Shaping a minibinder for a flavodoxin

A methionine on one of the target's helices marks this site, along with nearby oily side chains and loops bearing histidines. The target is a flavodoxin from Bacteroidota, and the binder is a 64-residue protein with three helices. All structures and binding effects here are computed predictions, not measurements.

Target sequence: MSFRDYICVKAKLMKTAILYASTHGTSEKAAQLLSDKIGNCDLINLRKIKKVDLNDYSKLIIGGSIHMGKMQQRVRSFIEKYQAEIIDKKFALFMCCMDEKQEENQLKSAFPADLQAKAVMVTGIGGEFLFDKMNFLERAMVKKISGSNESVHRLYMDKIEALADAMKQ

Starting binder: QMTEEEAAEDRELRELAKQFLAQLKEEGADIEDVMDRLYFAVRASGNPRAVRFYELFEEAHESS

Modelled complex:
């Protein structure tokens, strides 16, 4: 093994992938905040790519939004495909949800039970809505049906911080 | 216990949801990504009309 090979292997052993499935949504914002706090992270948007080489990472953070009681399909599909590889790494799970009354129930169903039992941390992180990041059609529709044209920020920053701290080790 | 006025509004929202879905498809949008952003906007609003629209939009997408 050359010195360059040793350095490359060591870099992989320390690197974190943060996998999420949104553009300009809550999961992307959370992924960015986690990356800033942890360092040495790759942000992987599952809306944009379907194949990931998990051998490049020693740590994983996987998160998504709950829609009507169900985790986003792209996140579910990723977990189903790679579950055996995920469970052998250091990992954490996060759920984006704005339904405070159902949050506990939704978290229980958000991820497979064996992953939840093995994860370093499993948590809801609230949510946000960024009006000015939507395209014209989306903004027009939101305004028409809800009367709103303002962003909303309800992220649980304490949970995001705790998750980042747990994953630094 | 839907009134005639409530039934008319529901039909209007259903047509609006179908039209929105068609426009997004024409633009080549990632429908699932739009649904994610729209869901959070709808829930943040607290507006029952917006929640009903989202349900109809999701139904229209799943039917297509």
């Amino acid at each position: 093994m050359s010195f360059r090979d040793y350095i490359c292997v060591k870099a992989k052993l320390m690197k974190t992938a943060i996998l999420y499935a949104s553009t300009h949504g809550t999961s992307e914002k959370a992924a960015q905040l986690l990356s800033d706090k942890i360092g040495n992270c790759d942000l992987i948007n599952l809306r944009k790519i379907k194949k990931v080489d998990l051998n490049d990472y020693s740590k994983l953070i996987i998160g998504g939004s709950i829609h009507m009681g169900k985790m986003q399909q792209r996140v579910r599909s990723f977990i189903e495909k790679y579950q055996a590889e995920i469970i052998d790494k250091k990992f954490a799970l996060f759920m984006c949800c704005m339904d405070e009354k159902q949050e506990e129930n939704q978290l229980k169903s958000a991820f497979p039970a064996d992953l939840q039992a093995k994860a370093v941390m499993v948590t809801g992180i609230g949510g946000e809505f960024l009006f000015d990041k939507m395209n014209f059609l989306e903004r027009a529709m939101v305004k028409k049906i809800s009367g709103s044209n303002e962003s909303v920020h309800r992220l649980y920053m304490d949970k995001i911080e705790a998750l980042a701290d747990a994953m630094k080790q | 216990q839907m009134t005639e006025e409530e039934a008319a509004e529901d039909r209007e929202l259903r047509e609006l949801a179908k039209q929105f879905l068609a426009q997004l498809k024409e633009e080549g949008a990632d429908i699932e990504d739009v649904m994610d952003r729209l869901y959070f906007a709808v829930r943040a609003s607290g507006n029952p009309r917006a929640v009903r629209f989202y349900e109809l939009f999701e139904e229209a997408h799943e039917s297509s």

The binder's first helix lies against target L137 and M141, its second runs past the loops carrying target T23, H67 and M98, and its third reaches target M68 and I145. Edits always refer to the binder. Each mutant is compared with the parent sequence, the best design up to that point.

1. Would E27Y+S45A+Y54W change predicted binding? Yes, it is far weaker, and the parent sequence stays. Y27 keeps the first helix's contact with target L137, and A45 settles against target S146. But W54 loses the tyrosine's hold on target M68, and binder Q23 slips off L137, so the larger rings appear to add nothing useful.

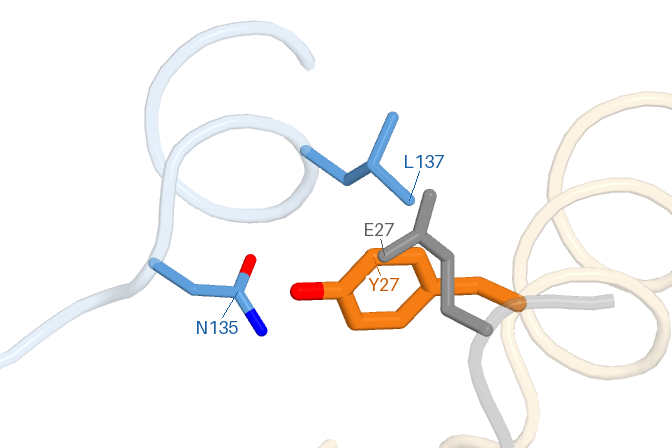
E27Y beside target N135 and L137, with the old side chain gray, the new one orange and the target's residues blue. These views use one predicted model apiece and draw its polar contacts as dashes; a bond that most other predictions lack is treated as absent in the text.

2. Is it fair to call E32Y+V42Y+R43H a better binder? No, it is predicted to bind worse and is dropped. In the second helix, Y32 still rests on target R47, while Y42 gains packing against target V142, I145 and S146. H43, however, gives up the arginine's salt bridge to target D99 and finds no replacement, which may outweigh that gain.

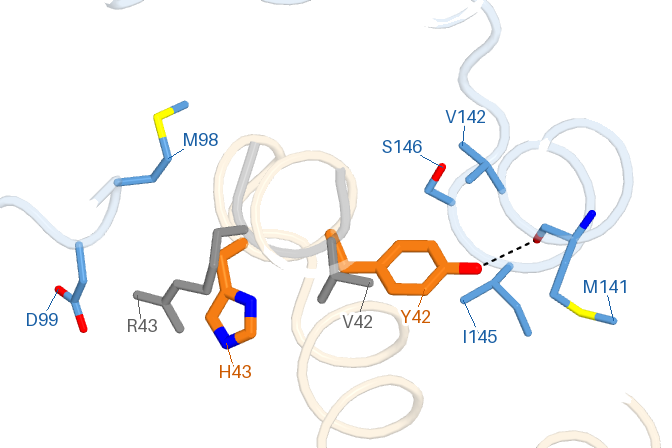
V42Y and R43H near target D99, M141, V142, I145 and S146.

3. Does F40A+A41V+R43E strengthen binding? Yes, in the prediction, and this becomes the parent sequence. The second helix's F40 lies among target T26, S65 and C96 to M98, whereas A40 touches only target F129. V41 keeps target F129 and V142. E43 trades the D99 salt bridge for a hydrogen bond to the target's M98 backbone, and binder Y39 gains one to the M68 backbone. Removing the ring may let the helix seat better, though no edit is tested alone.

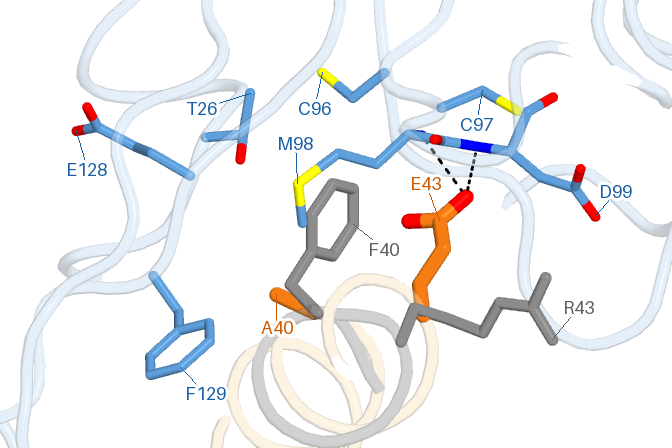
F40A and R43E among target T26, C96, C97, M98, D99 and F129.

4. Briefly, what does L16I+L24P+A50V do to predicted binding? It impairs it badly, so the edits are discarded. V50 adds target S146, but in the first helix I16 loses target M141 and P24 loses target L137. Proline lacks a backbone NH and may also distort that helix.

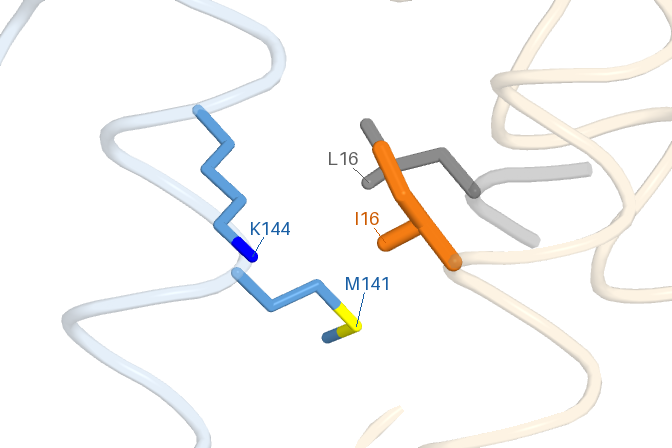
L16I beside target M141 and K144.

5. Does L24K+R49Y weaken binding? Yes, the predicted loss is large, and the parent sequence stands. No reliable bound arrangement emerges, so only the old contacts offer clues. Lysine puts a charge where L24 meets oily target L137, and tyrosine replaces the third-helix arginine that hydrogen-bonds to the target's K144 backbone.

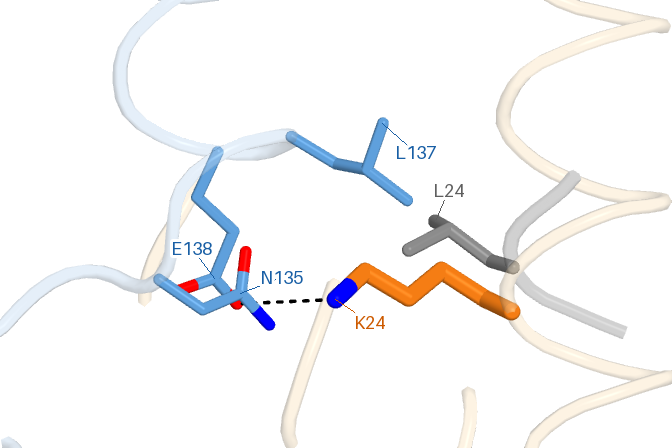
L24K near target N135, L137 and E138.

6. Would L16F+D33E+V41P bind any differently from the parent sequence? Yes, it is expected to bind far more weakly and is set aside. F16 retains target M141 and K144. The longer E33 loses the aspartate's hydrogen bonds to target T23, and P41, although it adds target M134, probably strains the second helix.

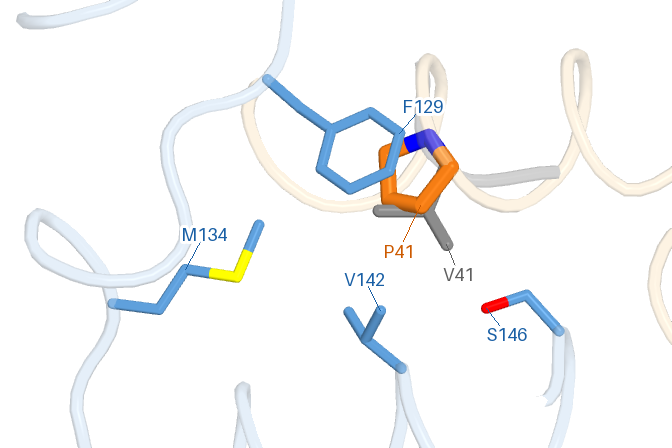
V41P among target F129, M134, V142 and S146.

7. Is Q23L+Y39S an improvement? No, predicted binding is far worse, and neither edit is kept. Binder Q23 touches target L137 in the parent sequence, while Y39 lies along target I66, H67 and M68. Serine is probably too short to cover that loop, but the mutant cannot be placed on the target with confidence.

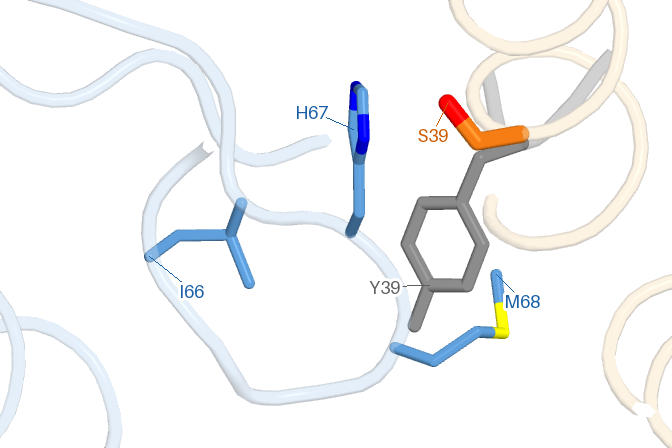
Y39S next to target I66, H67 and M68.

8. Does L16I+A40M+Y54Q strengthen binding? No, computed binding weakens, and the parent sequence remains. I16 keeps its partners this time, and M40 adds target M98. Yet Q54 lets go of target M68, and binder Y39 loses target I66 and its backbone hydrogen bond. A loosened grip on this loop is a plausible cause.

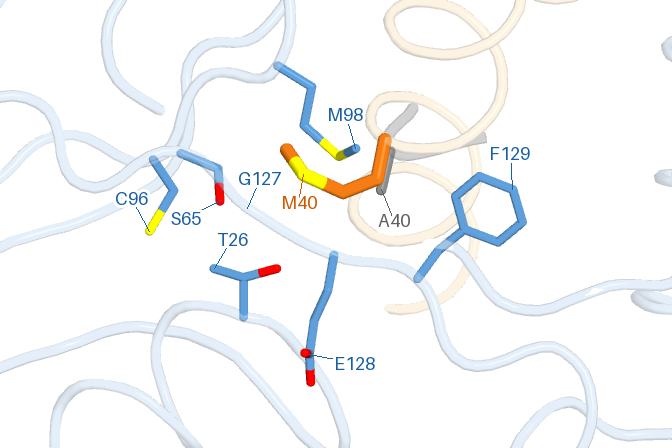
A40M among target T26, S65, C96, M98 and F129.

9. In short, how does F20V+V34H+E43L affect predicted binding? It impairs it severely and is rejected. With no dependable complex to inspect, every edit is suspect. Valine shrinks the ring covering target L137, E138 and M141, histidine adds bulk beside target E138, and leucine's side chain cannot hydrogen-bond to the target's M98 backbone.

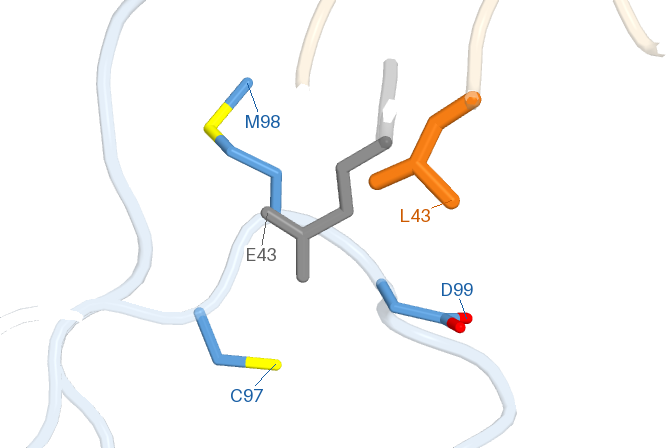
E43L by target C97, M98 and D99.

10. Does Q19E+L38F weaken binding? No, it is predicted to strengthen it, and both edits enter the parent sequence. Position 19 has no lasting contact either way. In the second helix, L38 reaches only target I145, whereas F38 spans target M141, V142 and I145. Fuller coverage of this oily patch is the likeliest explanation.

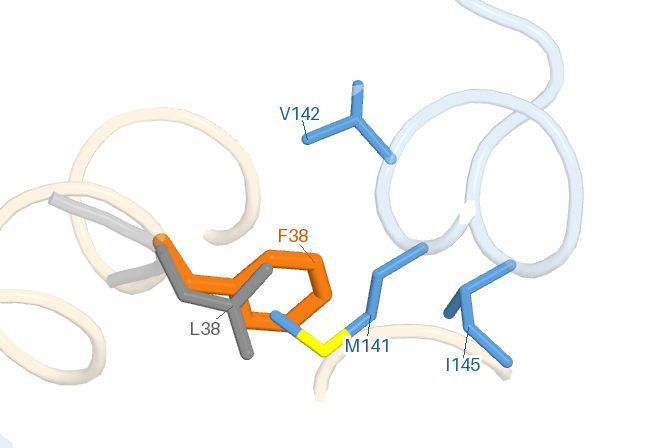
L38F against target M141, V142 and I145.

11. Would R37Q+F38W+F53L alter modelled binding? Yes, it is far weaker, so the parent sequence is retained. No convincing complex forms in the calculation. Glutamine cannot replace the salt bridge from R37 to target E138. Tryptophan may overfill the patch at target M141 and I145, while leucine may leave a gap where the third helix's F53 covers it.

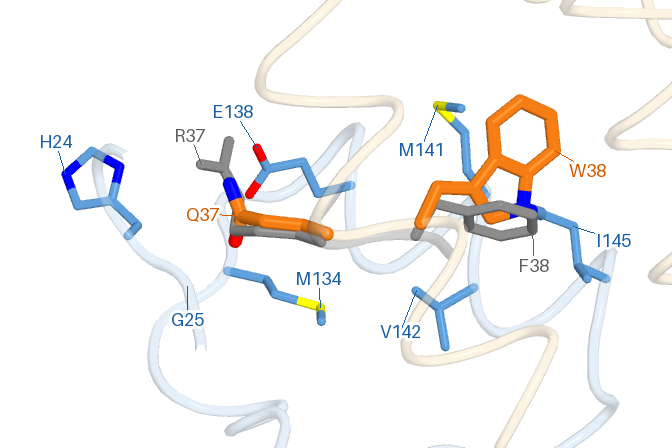
R37Q and F38W near target H24, E138, M141, V142 and I145.

12. Would you rate A22P+Q23G+V51L above the parent sequence? The prediction does, and it becomes the new parent sequence. P22, like the alanine, makes no regular contact, and G23 only grazes target L137. L51 packs against target M68, which valine scarcely reaches. Binder L16 also gains target I145, and binder L24 gains target M141. Proline and glycine usually unsettle helices, so a shift in the first helix is possible but unproven.

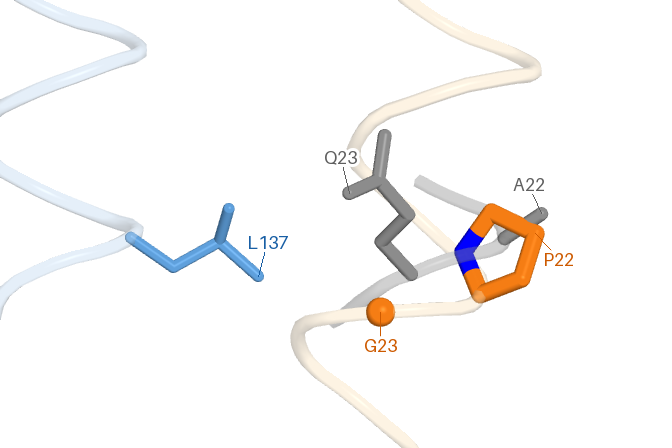
Q23G and A22P near target L137.

13. Does A50K+Y54R+E55K strengthen binding? No, predicted binding falls sharply, and the edits are left behind. They load the third helix with positive charge, and the binder's position becomes uncertain. Y54 and E55 both pack against target M68 in the parent sequence, and Y54 hydrogen-bonds to target H67. Flexible, charged replacements probably suit that surface poorly.

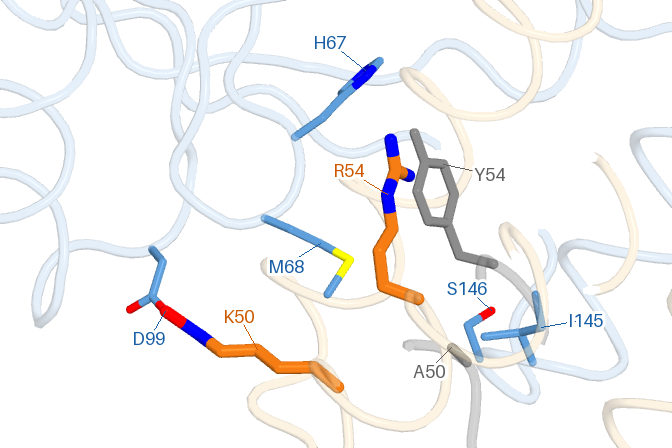
Y54R and A50K near target H67, M68, I145 and S146.

14. Briefly, what is the predicted effect of A40W+A44L+L51M? It impairs binding, and the parent sequence holds. L44 and M51 keep their predecessors' partners, and W40 extends to target C96, C97, M98 and G127. Meanwhile binder F38 loses target M141, and binder Y39 loses target I66. As with M40, bulk here may displace neighboring contacts.

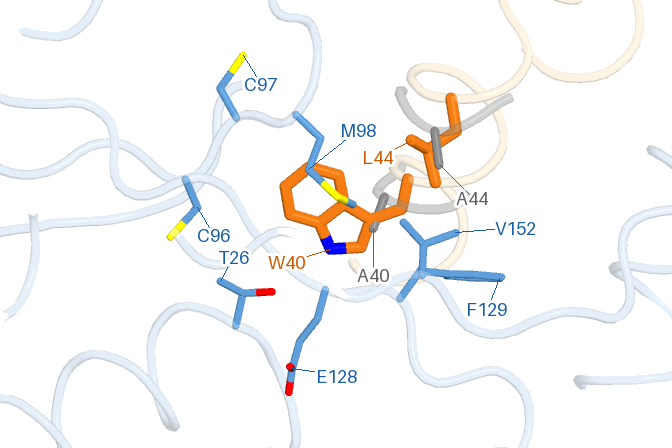
A40W and A44L among target C96, C97, M98, F129 and V152.

15. Does F20N+E32Q+L51I weaken binding? Yes, greatly in the prediction, and it is not carried forward. F20 covers target L137, A140, M141 and K144, but the small, polar N20 keeps only M141. Neutral Q32 forfeits salt bridges to target R47 and R74, and I51 loses target M68. Any of these losses could contribute.

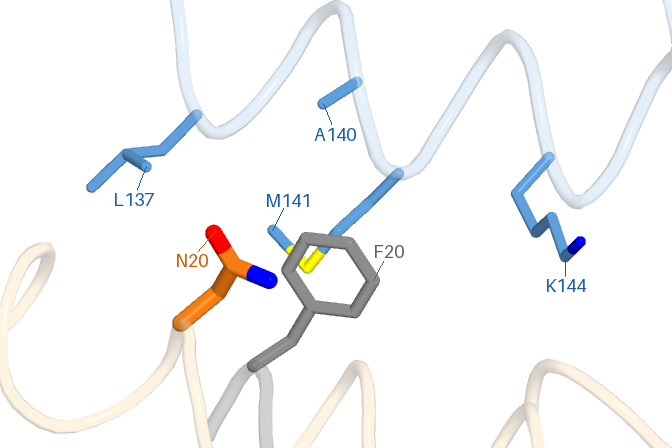
F20N beside target L137, A140, M141 and K144.

16. Would E27Q+R49Q+L51F bind differently from the parent sequence? Yes, it is predicted to bind far more weakly and is discarded. Q27 keeps target N135 and L137, and F51 keeps target M68. Q49 loses the arginine's hydrogen bonds to the target's K144 and I145 backbone, and binder D33 loses its salt bridge to target R47. These polar losses may explain the drop.

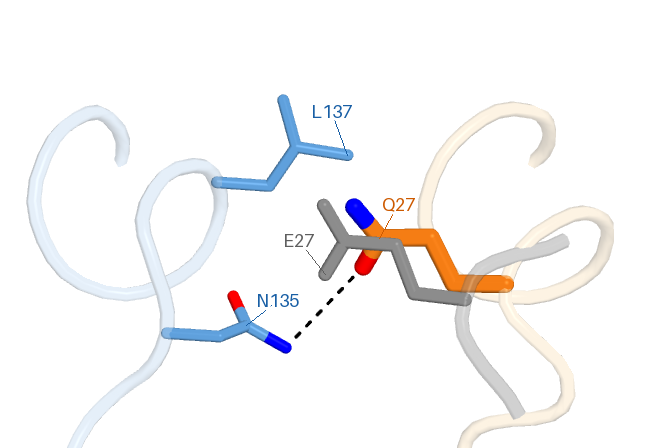
E27Q next to target N135 and L137.

The best design overall is mutant 12, which carries Q19E+A22P+Q23G+L38F+F40A+A41V+R43E+V51L. It is predicted to bind far better than the starting binder, with a confidently modelled interface.

Final binder: QMTEEEAAEDRELRELAKEFLPGLKEEGADIEDVMDRFYAVVEASGNPRALRFYELFEEAHESS

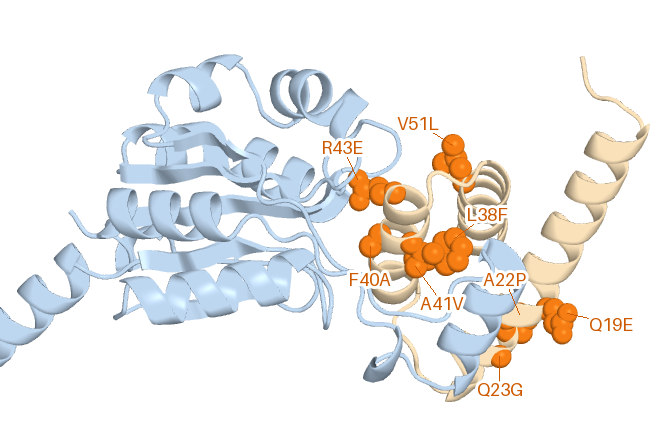
The final complex, with the target pale blue, the binder pale orange and side chains that differ from the start as orange spheres.

What does this target want? Since edits always come in groups, preferences at single positions are inferences. The predictions favor oily side chains over target L137, M141, V142 and I145: leucine at binder positions 16 and 24, and phenylalanine at 20, 38 and 53. Along the target's H67 and M68 loop, they favor tyrosine at 39 and 54 and leucine at 51. Near target F129, they favor small residues, with alanine at 40 and 44 and valine at 41.

Around this packing, the predictions favor specific polar partners: binder E32 for target R47 and R74, D33 for T23, R37 for E138, E43 for the M98 backbone, and R49 for the K144 and I145 backbone. They disfavor bulk at 40, proline at 24 or 41, shrinking F20 or Y39, and crowding the third helix with positive charge. Extra contacts at one position seem to help only when the neighboring ones survive.